Side-chain swaps in a minibinder against ZapA

The target is cell division protein ZapA from Rhodospirillales, possibly a single domain of it: MAQVNVTINGRHYDVACDDGQEEHLMKLAAFVDDRVAVLKQSVGSLSESHLMMMASLMIADELDEALIQLEEVQEGAASPKPSDHEGTATGPNPLEEKAANALEACASRLESIATRLEGA

The starting binder, a 76-residue miniprotein with three helices: SGALRAASASLIRAVARVLKQGDLDEVVEEVARETAEEQFADIDDPEDKAYVKRLFDRYVERARRIVRWLLALERN

The site is mostly helical. The target's stretch from L95 to E118 offers leucines and alanines flanked by charged residues, and all three binder helices touch it. The binder's first and third helices also reach a second surface, which includes the target's V38, S42, M54, M58 and D61.

None of these binders has been made or assayed, so every structure and binding effect here is a prediction. Each round swaps binder residues in the parent sequence, meaning the best design so far, and is compared with it.

1. What does I43→Y do in the loop between the binder's second and third helices? It is predicted to be neutral, and the parent sequence stands. Isoleucine rests against the target's K98, while the larger tyrosine reaches L95 as well. The binder's F40 loses touch with the target's A99, which may offset that gain.

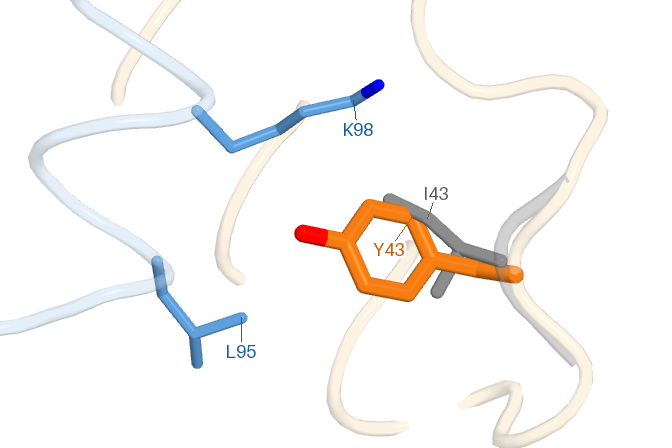
I43→Y near the target's L95 and K98, with the old binder laid onto the new pose, the old side chain gray, the new one orange and target residues blue. Each close-up shows one of several predicted models, with close polar atoms joined by dashes; the description keeps to bonds found in a majority of the models.

2. How does S8→F fare in the first helix? It ranks higher and enters the parent sequence. Serine has no lasting contact, whereas phenylalanine lies against the target's M58, which the binder's I66 stops touching. An aromatic ring pairs well with methionine's flexible, nonpolar side chain, and covering that surface probably explains the gain.

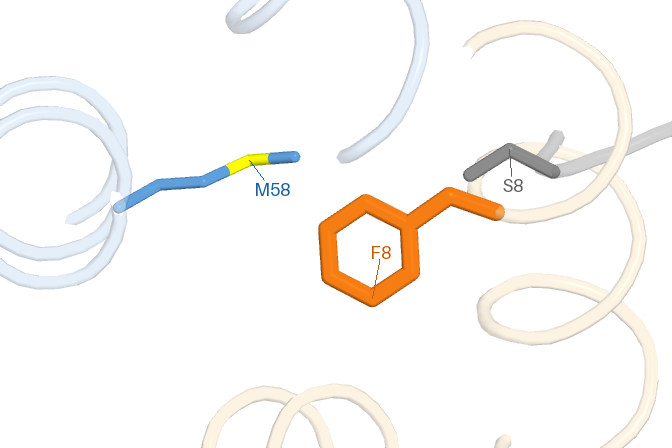
S8→F beside the target's M58.

3. What comes of F56→Y in the third helix? The ranking is about the same, so phenylalanine stays. Both rings meet the target's A102 and L103, but tyrosine gives up C106. The added hydroxyl seems to be tolerated on this nonpolar patch without finding a useful partner.

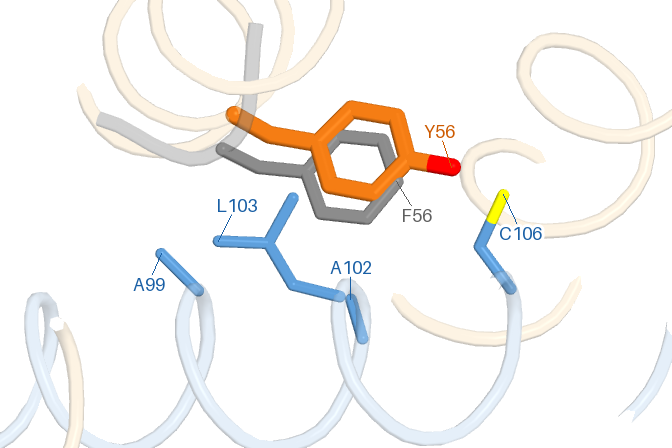
F56→Y with the target's A99, A102, L103 and C106.

4. What happens with R58→H and R65→K together in the third helix? The calculation disfavors the pair, and it is dropped. R58 only grazes the target's E65, Q69 and E72, while histidine touches E65 and hydrogen bonds to it. K65 keeps the arginine's salt bridge to the target's D61. These contacts do not explain the decline. Less positive charge near an acidic surface might, but neither swap is tried alone.

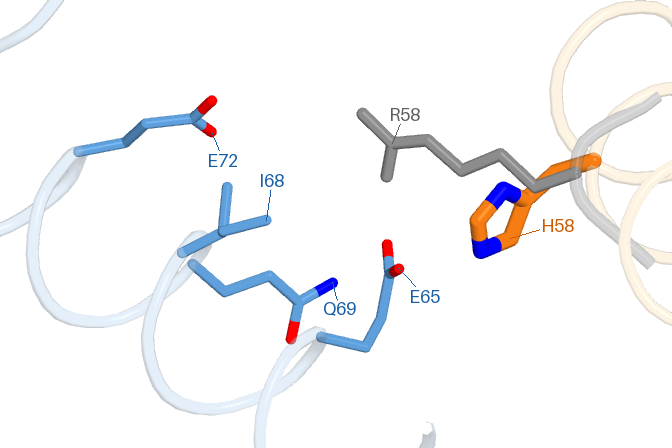
R58→H with the target's E65, I68, Q69 and E72.

5. How does the first helix respond to S10→R? The swap is predicted to be neutral and is not kept. Serine hydrogen bonds to the target's E104. Arginine forms salt bridges with E104 and E111 and lies along A107 and S108. However, the binder's A14 and R17 lose their contacts with that same E111, so the arginine may largely be taking over an existing partner.

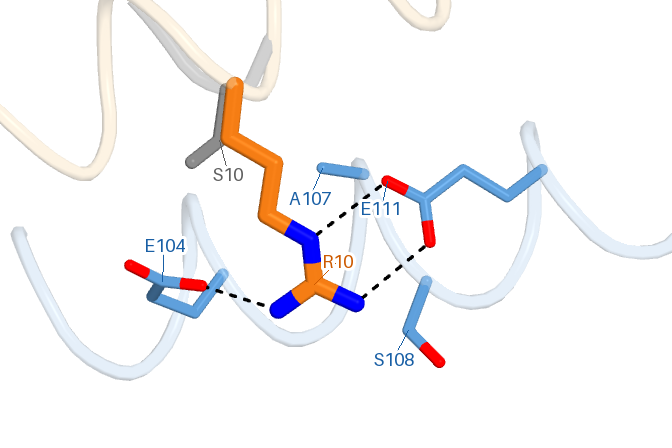
S10→R with the target's E104, A107, S108 and E111.

6. What is the effect of A7→G in the same helix? It leaves the ranking essentially unchanged, and alanine stays. Alanine's methyl group sits against the target's A100, L103 and E104, which glycine hardly reaches. That small contact appears dispensable, even though glycine is generally less comfortable in a helix.

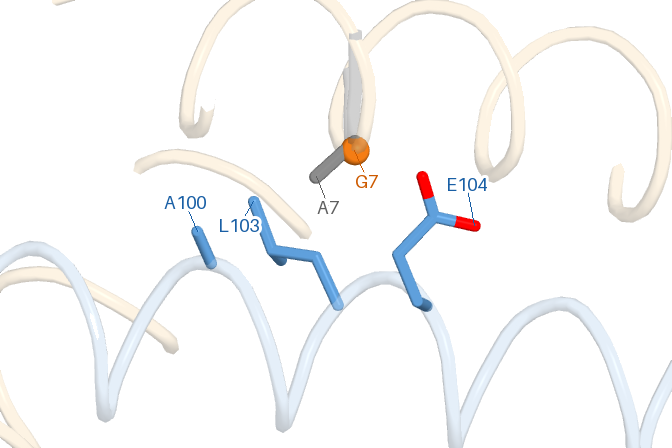
A7→G with the target's A100, L103 and E104.

7. What about I12→Y in the first helix with L71→T in the third? The pair ranks lower and is set aside. Isoleucine touches the target's V38, and tyrosine adds L39 and S42, with a hydrogen bond to the latter. L71 brushes the target's V43, while threonine makes no lasting contact. Elsewhere, the binder's A16 loses the target's S42, and the binder's R62 shifts its salt bridge from the target's D61 to E65. The bulky ring may disturb the fit, or threonine may weaken its helix, but the effects cannot be separated.

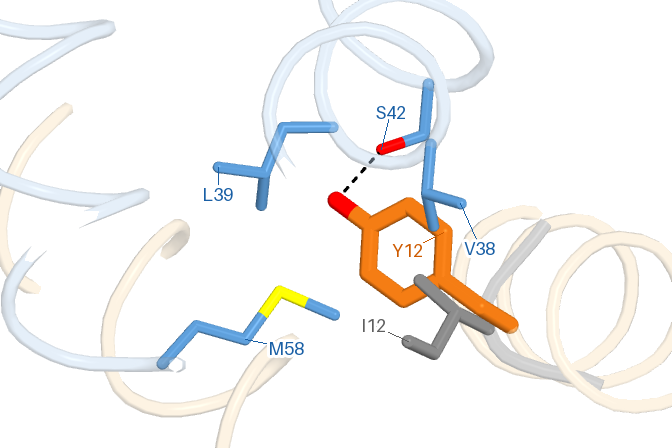
I12→Y with the target's V38, L39, S42 and M58.

8. Where do K20→R in the first helix and V31→T in the second leave the design? It ranks about level with the parent sequence, which is retained. Arginine preserves the lysine's hydrogen bond to the backbone of the target's S42 and adds contact with V43. Threonine, shaped like valine but more polar, keeps the target's L110 and loses R109. Both swaps may be mild, or their effects may cancel.

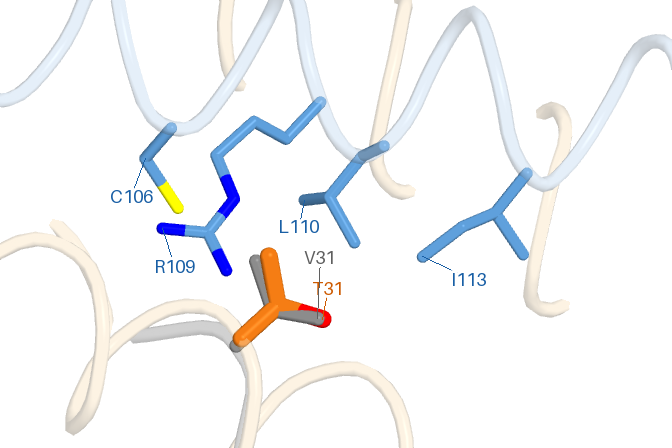
V31→T with the target's C106, R109, L110 and I113.

9. How do I66→D and L73→H fare in the third helix? They are predicted to be deleterious together, and neither is kept. I66 skims the target's L39, M54, M58 and D61, and aspartate puts a negative charge close to that acidic D61. L73 nestles against the target's L46, H50, M53 and M54, whereas histidine only brushes M54. Charge repulsion and lost nonpolar packing are both plausible causes.

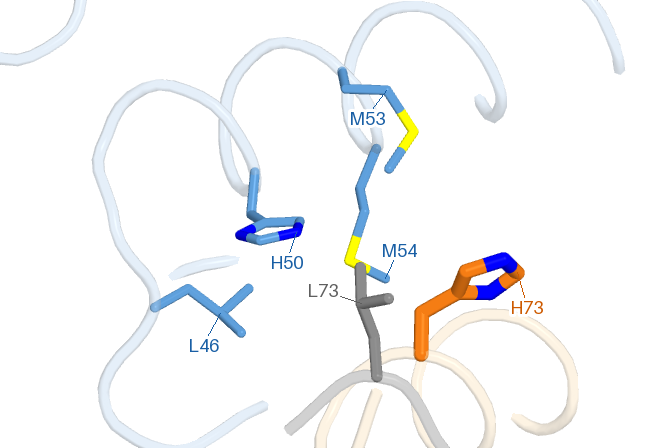
L73→H with the target's L46, H50, M53 and M54.

10. What follows from Y51→F in the third helix? The calculation shows no real preference, so tyrosine remains. Tyrosine touches the target's P80 and L95, and phenylalanine keeps only L95. The hydroxyl and the contact with P80 apparently count for little.

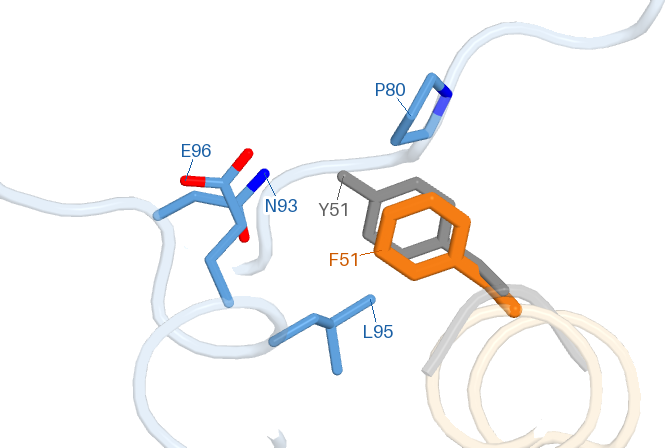
Y51→F with the target's P80, N93, L95 and E96.

11. What happens when A16→K in the first helix accompanies Y51→H? The calculation favors the pair, and both join the parent sequence. Alanine touches the target's S42, while the longer lysine lies against V43, presumably through its hydrocarbon stem. Histidine keeps the target's L95 and gives up P80. Nearby in the first helix, R5 gains a salt bridge to the target's D34 and moves away from the like-charged R35, and both R5 and F8 meet the target's V38. The benefit may come from this resettling, though neither swap is isolated.

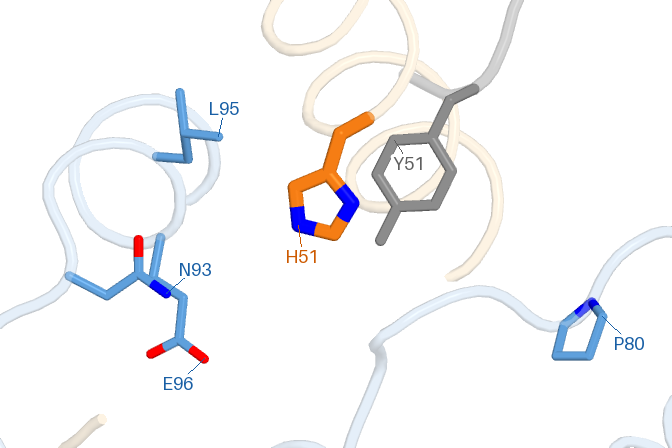
Y51→H with the target's P80, N93, L95 and E96.

12. What do H51→Y and F56→Y do in combination? They are predicted to be neutral, and the parent sequence is unchanged. Either ring at 51 touches the target's L95, and Y56 again keeps A102 and L103 while losing C106. Since F56→Y alone made little difference, this suggests that K16 mattered more than H51 in the previous round.

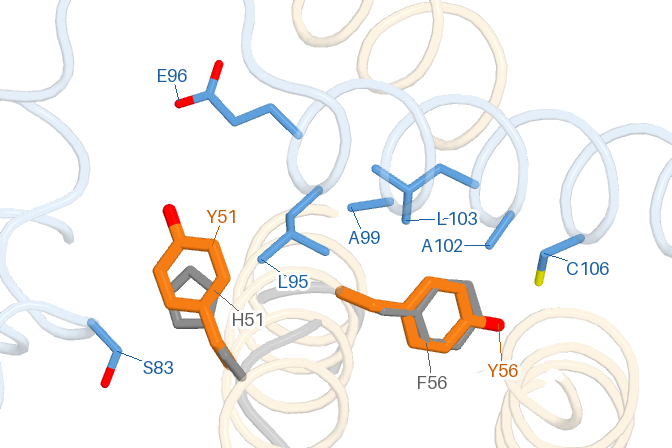
F56→Y and H51→Y with target residues including L95, A99, A102, L103 and C106.

13. How does S1→D at the binder's tip fare alongside I66→V? The ranking hardly moves, and neither is adopted. Serine and aspartate alike only graze the target's E96. In this parent sequence I66 touches the target's M58, and valine does too, with the binder's F8 also regaining that contact. A smaller nonpolar side chain seems sufficient at 66.

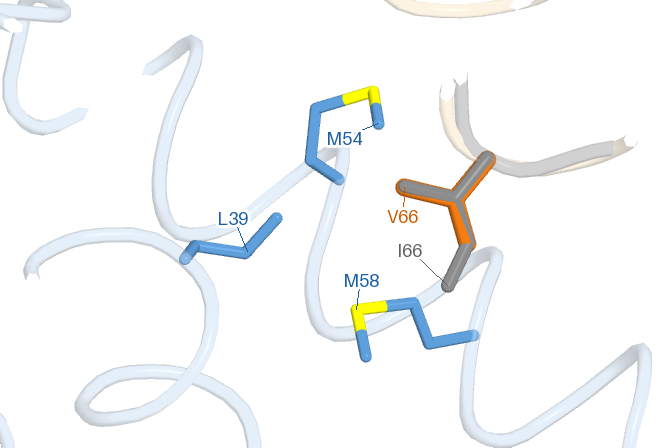
I66→V with the target's L39, M54 and M58.

14. What does L73→K do by itself? It ranks lower, so leucine stays. Leucine sits against the target's H50 and M53, and lysine holds on to H50 alone. Together with the histidine in round 9, this suggests that the methionine-rich patch prefers a nonpolar partner to a polar or charged one.

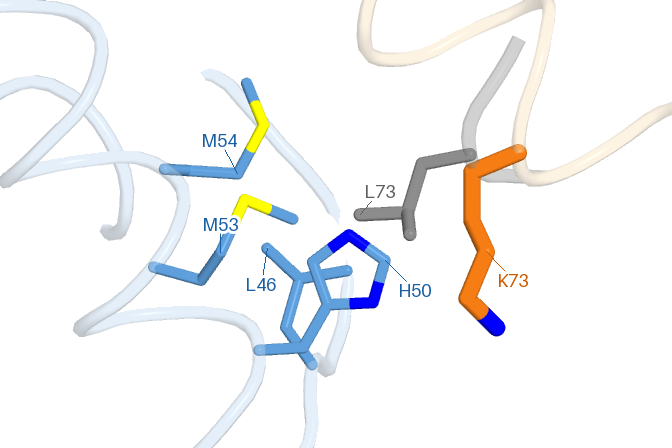
L73→K with the target's L46, H50, M53 and M54.

15. What is the result of reversing a charge with E61→R in the third helix? The predicted effect is neutral, and glutamate is retained. It has no lasting target contact, while arginine forms a salt bridge with the target's E65. Such a pair may gain little if water already solvates both charges well.

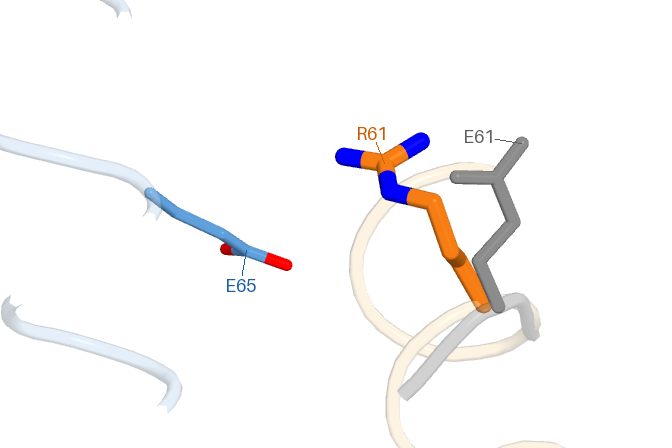
E61→R beside the target's E65.

16. How does S10→R behave now that the binder carries K16 and H51? It again ranks about the same and is left out. Serine's hydrogen bond to the target's E104 gives way to salt bridges with E104 and E111, plus contact with A107 and S108. Once more the binder's A14 and R17 let go of the target's E111, which supports the idea of an even trade.

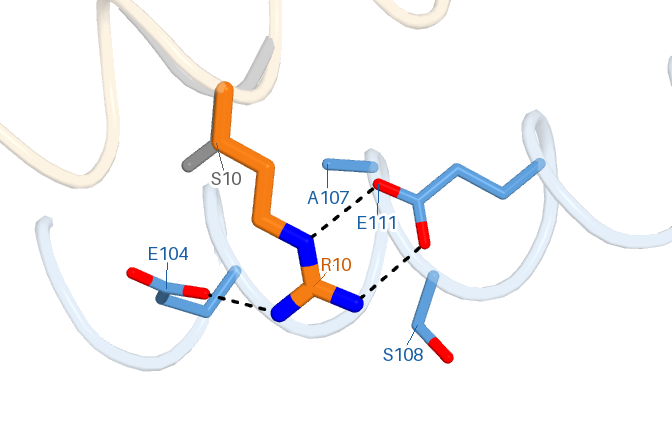
S10→R with the target's E104, A107, S108 and E111.

17. What comes of A9→V in the first helix with L70→A in the third? The pair is predicted to be beneficial and is carried forward. A9 touches only the target's Q41, while valine spans V38, Q41 and S42. A70 keeps the leucine's contacts with the target's V43 and M54, although the binder's W69 loses M54. The binder's R5 gains a hydrogen bond to the target's Q41, and K16 gains one to the backbone of the target's V43. Adding bulk at 9 while trimming it at 70 may seat the helices better, but neither swap can be credited alone.

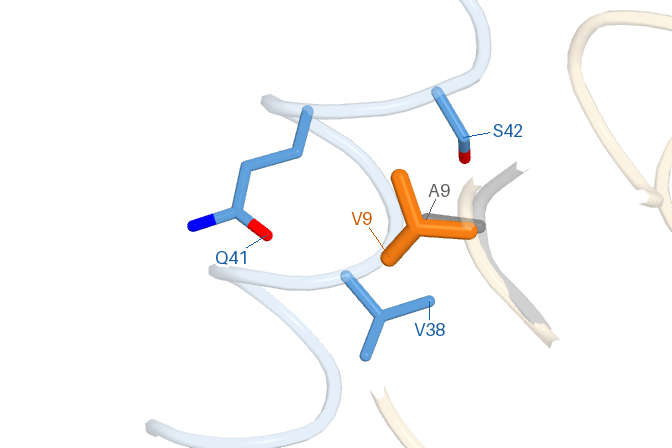
A9→V with the target's V38, Q41 and S42.

The best design overall carries S8→F, A9→V, A16→K, Y51→H and L70→A. It ranks far higher than the start, and its interface is predicted with confidence: SGALRAAFVSLIRAVKRVLKQGDLDEVVEEVARETAEEQFADIDDPEDKAHVKRLFDRYVERARRIVRWALALERN

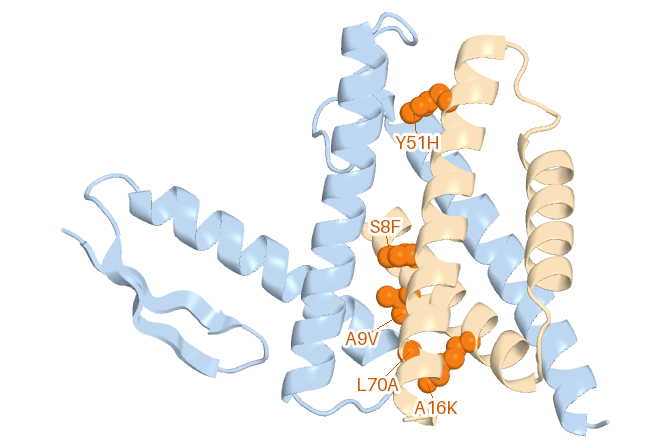
The final complex, with the target pale blue, the binder pale orange and the side chains that differ from the start shown as orange spheres.

What, then, does this target want from a binder? The predictions favor nonpolar cover over its two helical surfaces. Along the target's L95 to L117, that comes from binder residues such as L4, L11, V18, V28, F40, V52, L55, F56 and Y59, most of them never varied here. All three improvements involve positions facing the other surface, around the target's V38 to V43, M54 and M58. There the calculation favors an aromatic ring at binder position 8, which finally rests on the target's V38, and a leucine at 73. Lysine at 16, valine at 9 and alanine at 70 are favored as parts of paired swaps. Position 66 accepts isoleucine or valine, and positions 51 and 56 tolerate more than one kind of ring.

Charged residues complete the modelled interface. The binder's R5, R17, R62 and R65 pair with target acids, while its E34 and E38 meet the target's R109 and its D42 meets the target's K98. Further salt bridges from binder positions 10 and 61 bring no predicted gain. The predictions argue most directly against lysine at 73. With less certainty, because the swaps come in pairs, they also disfavor aspartate at 66 with histidine at 73, tyrosine at 12 with threonine at 71, and replacing both R58 and R65 beside the target's acidic patch.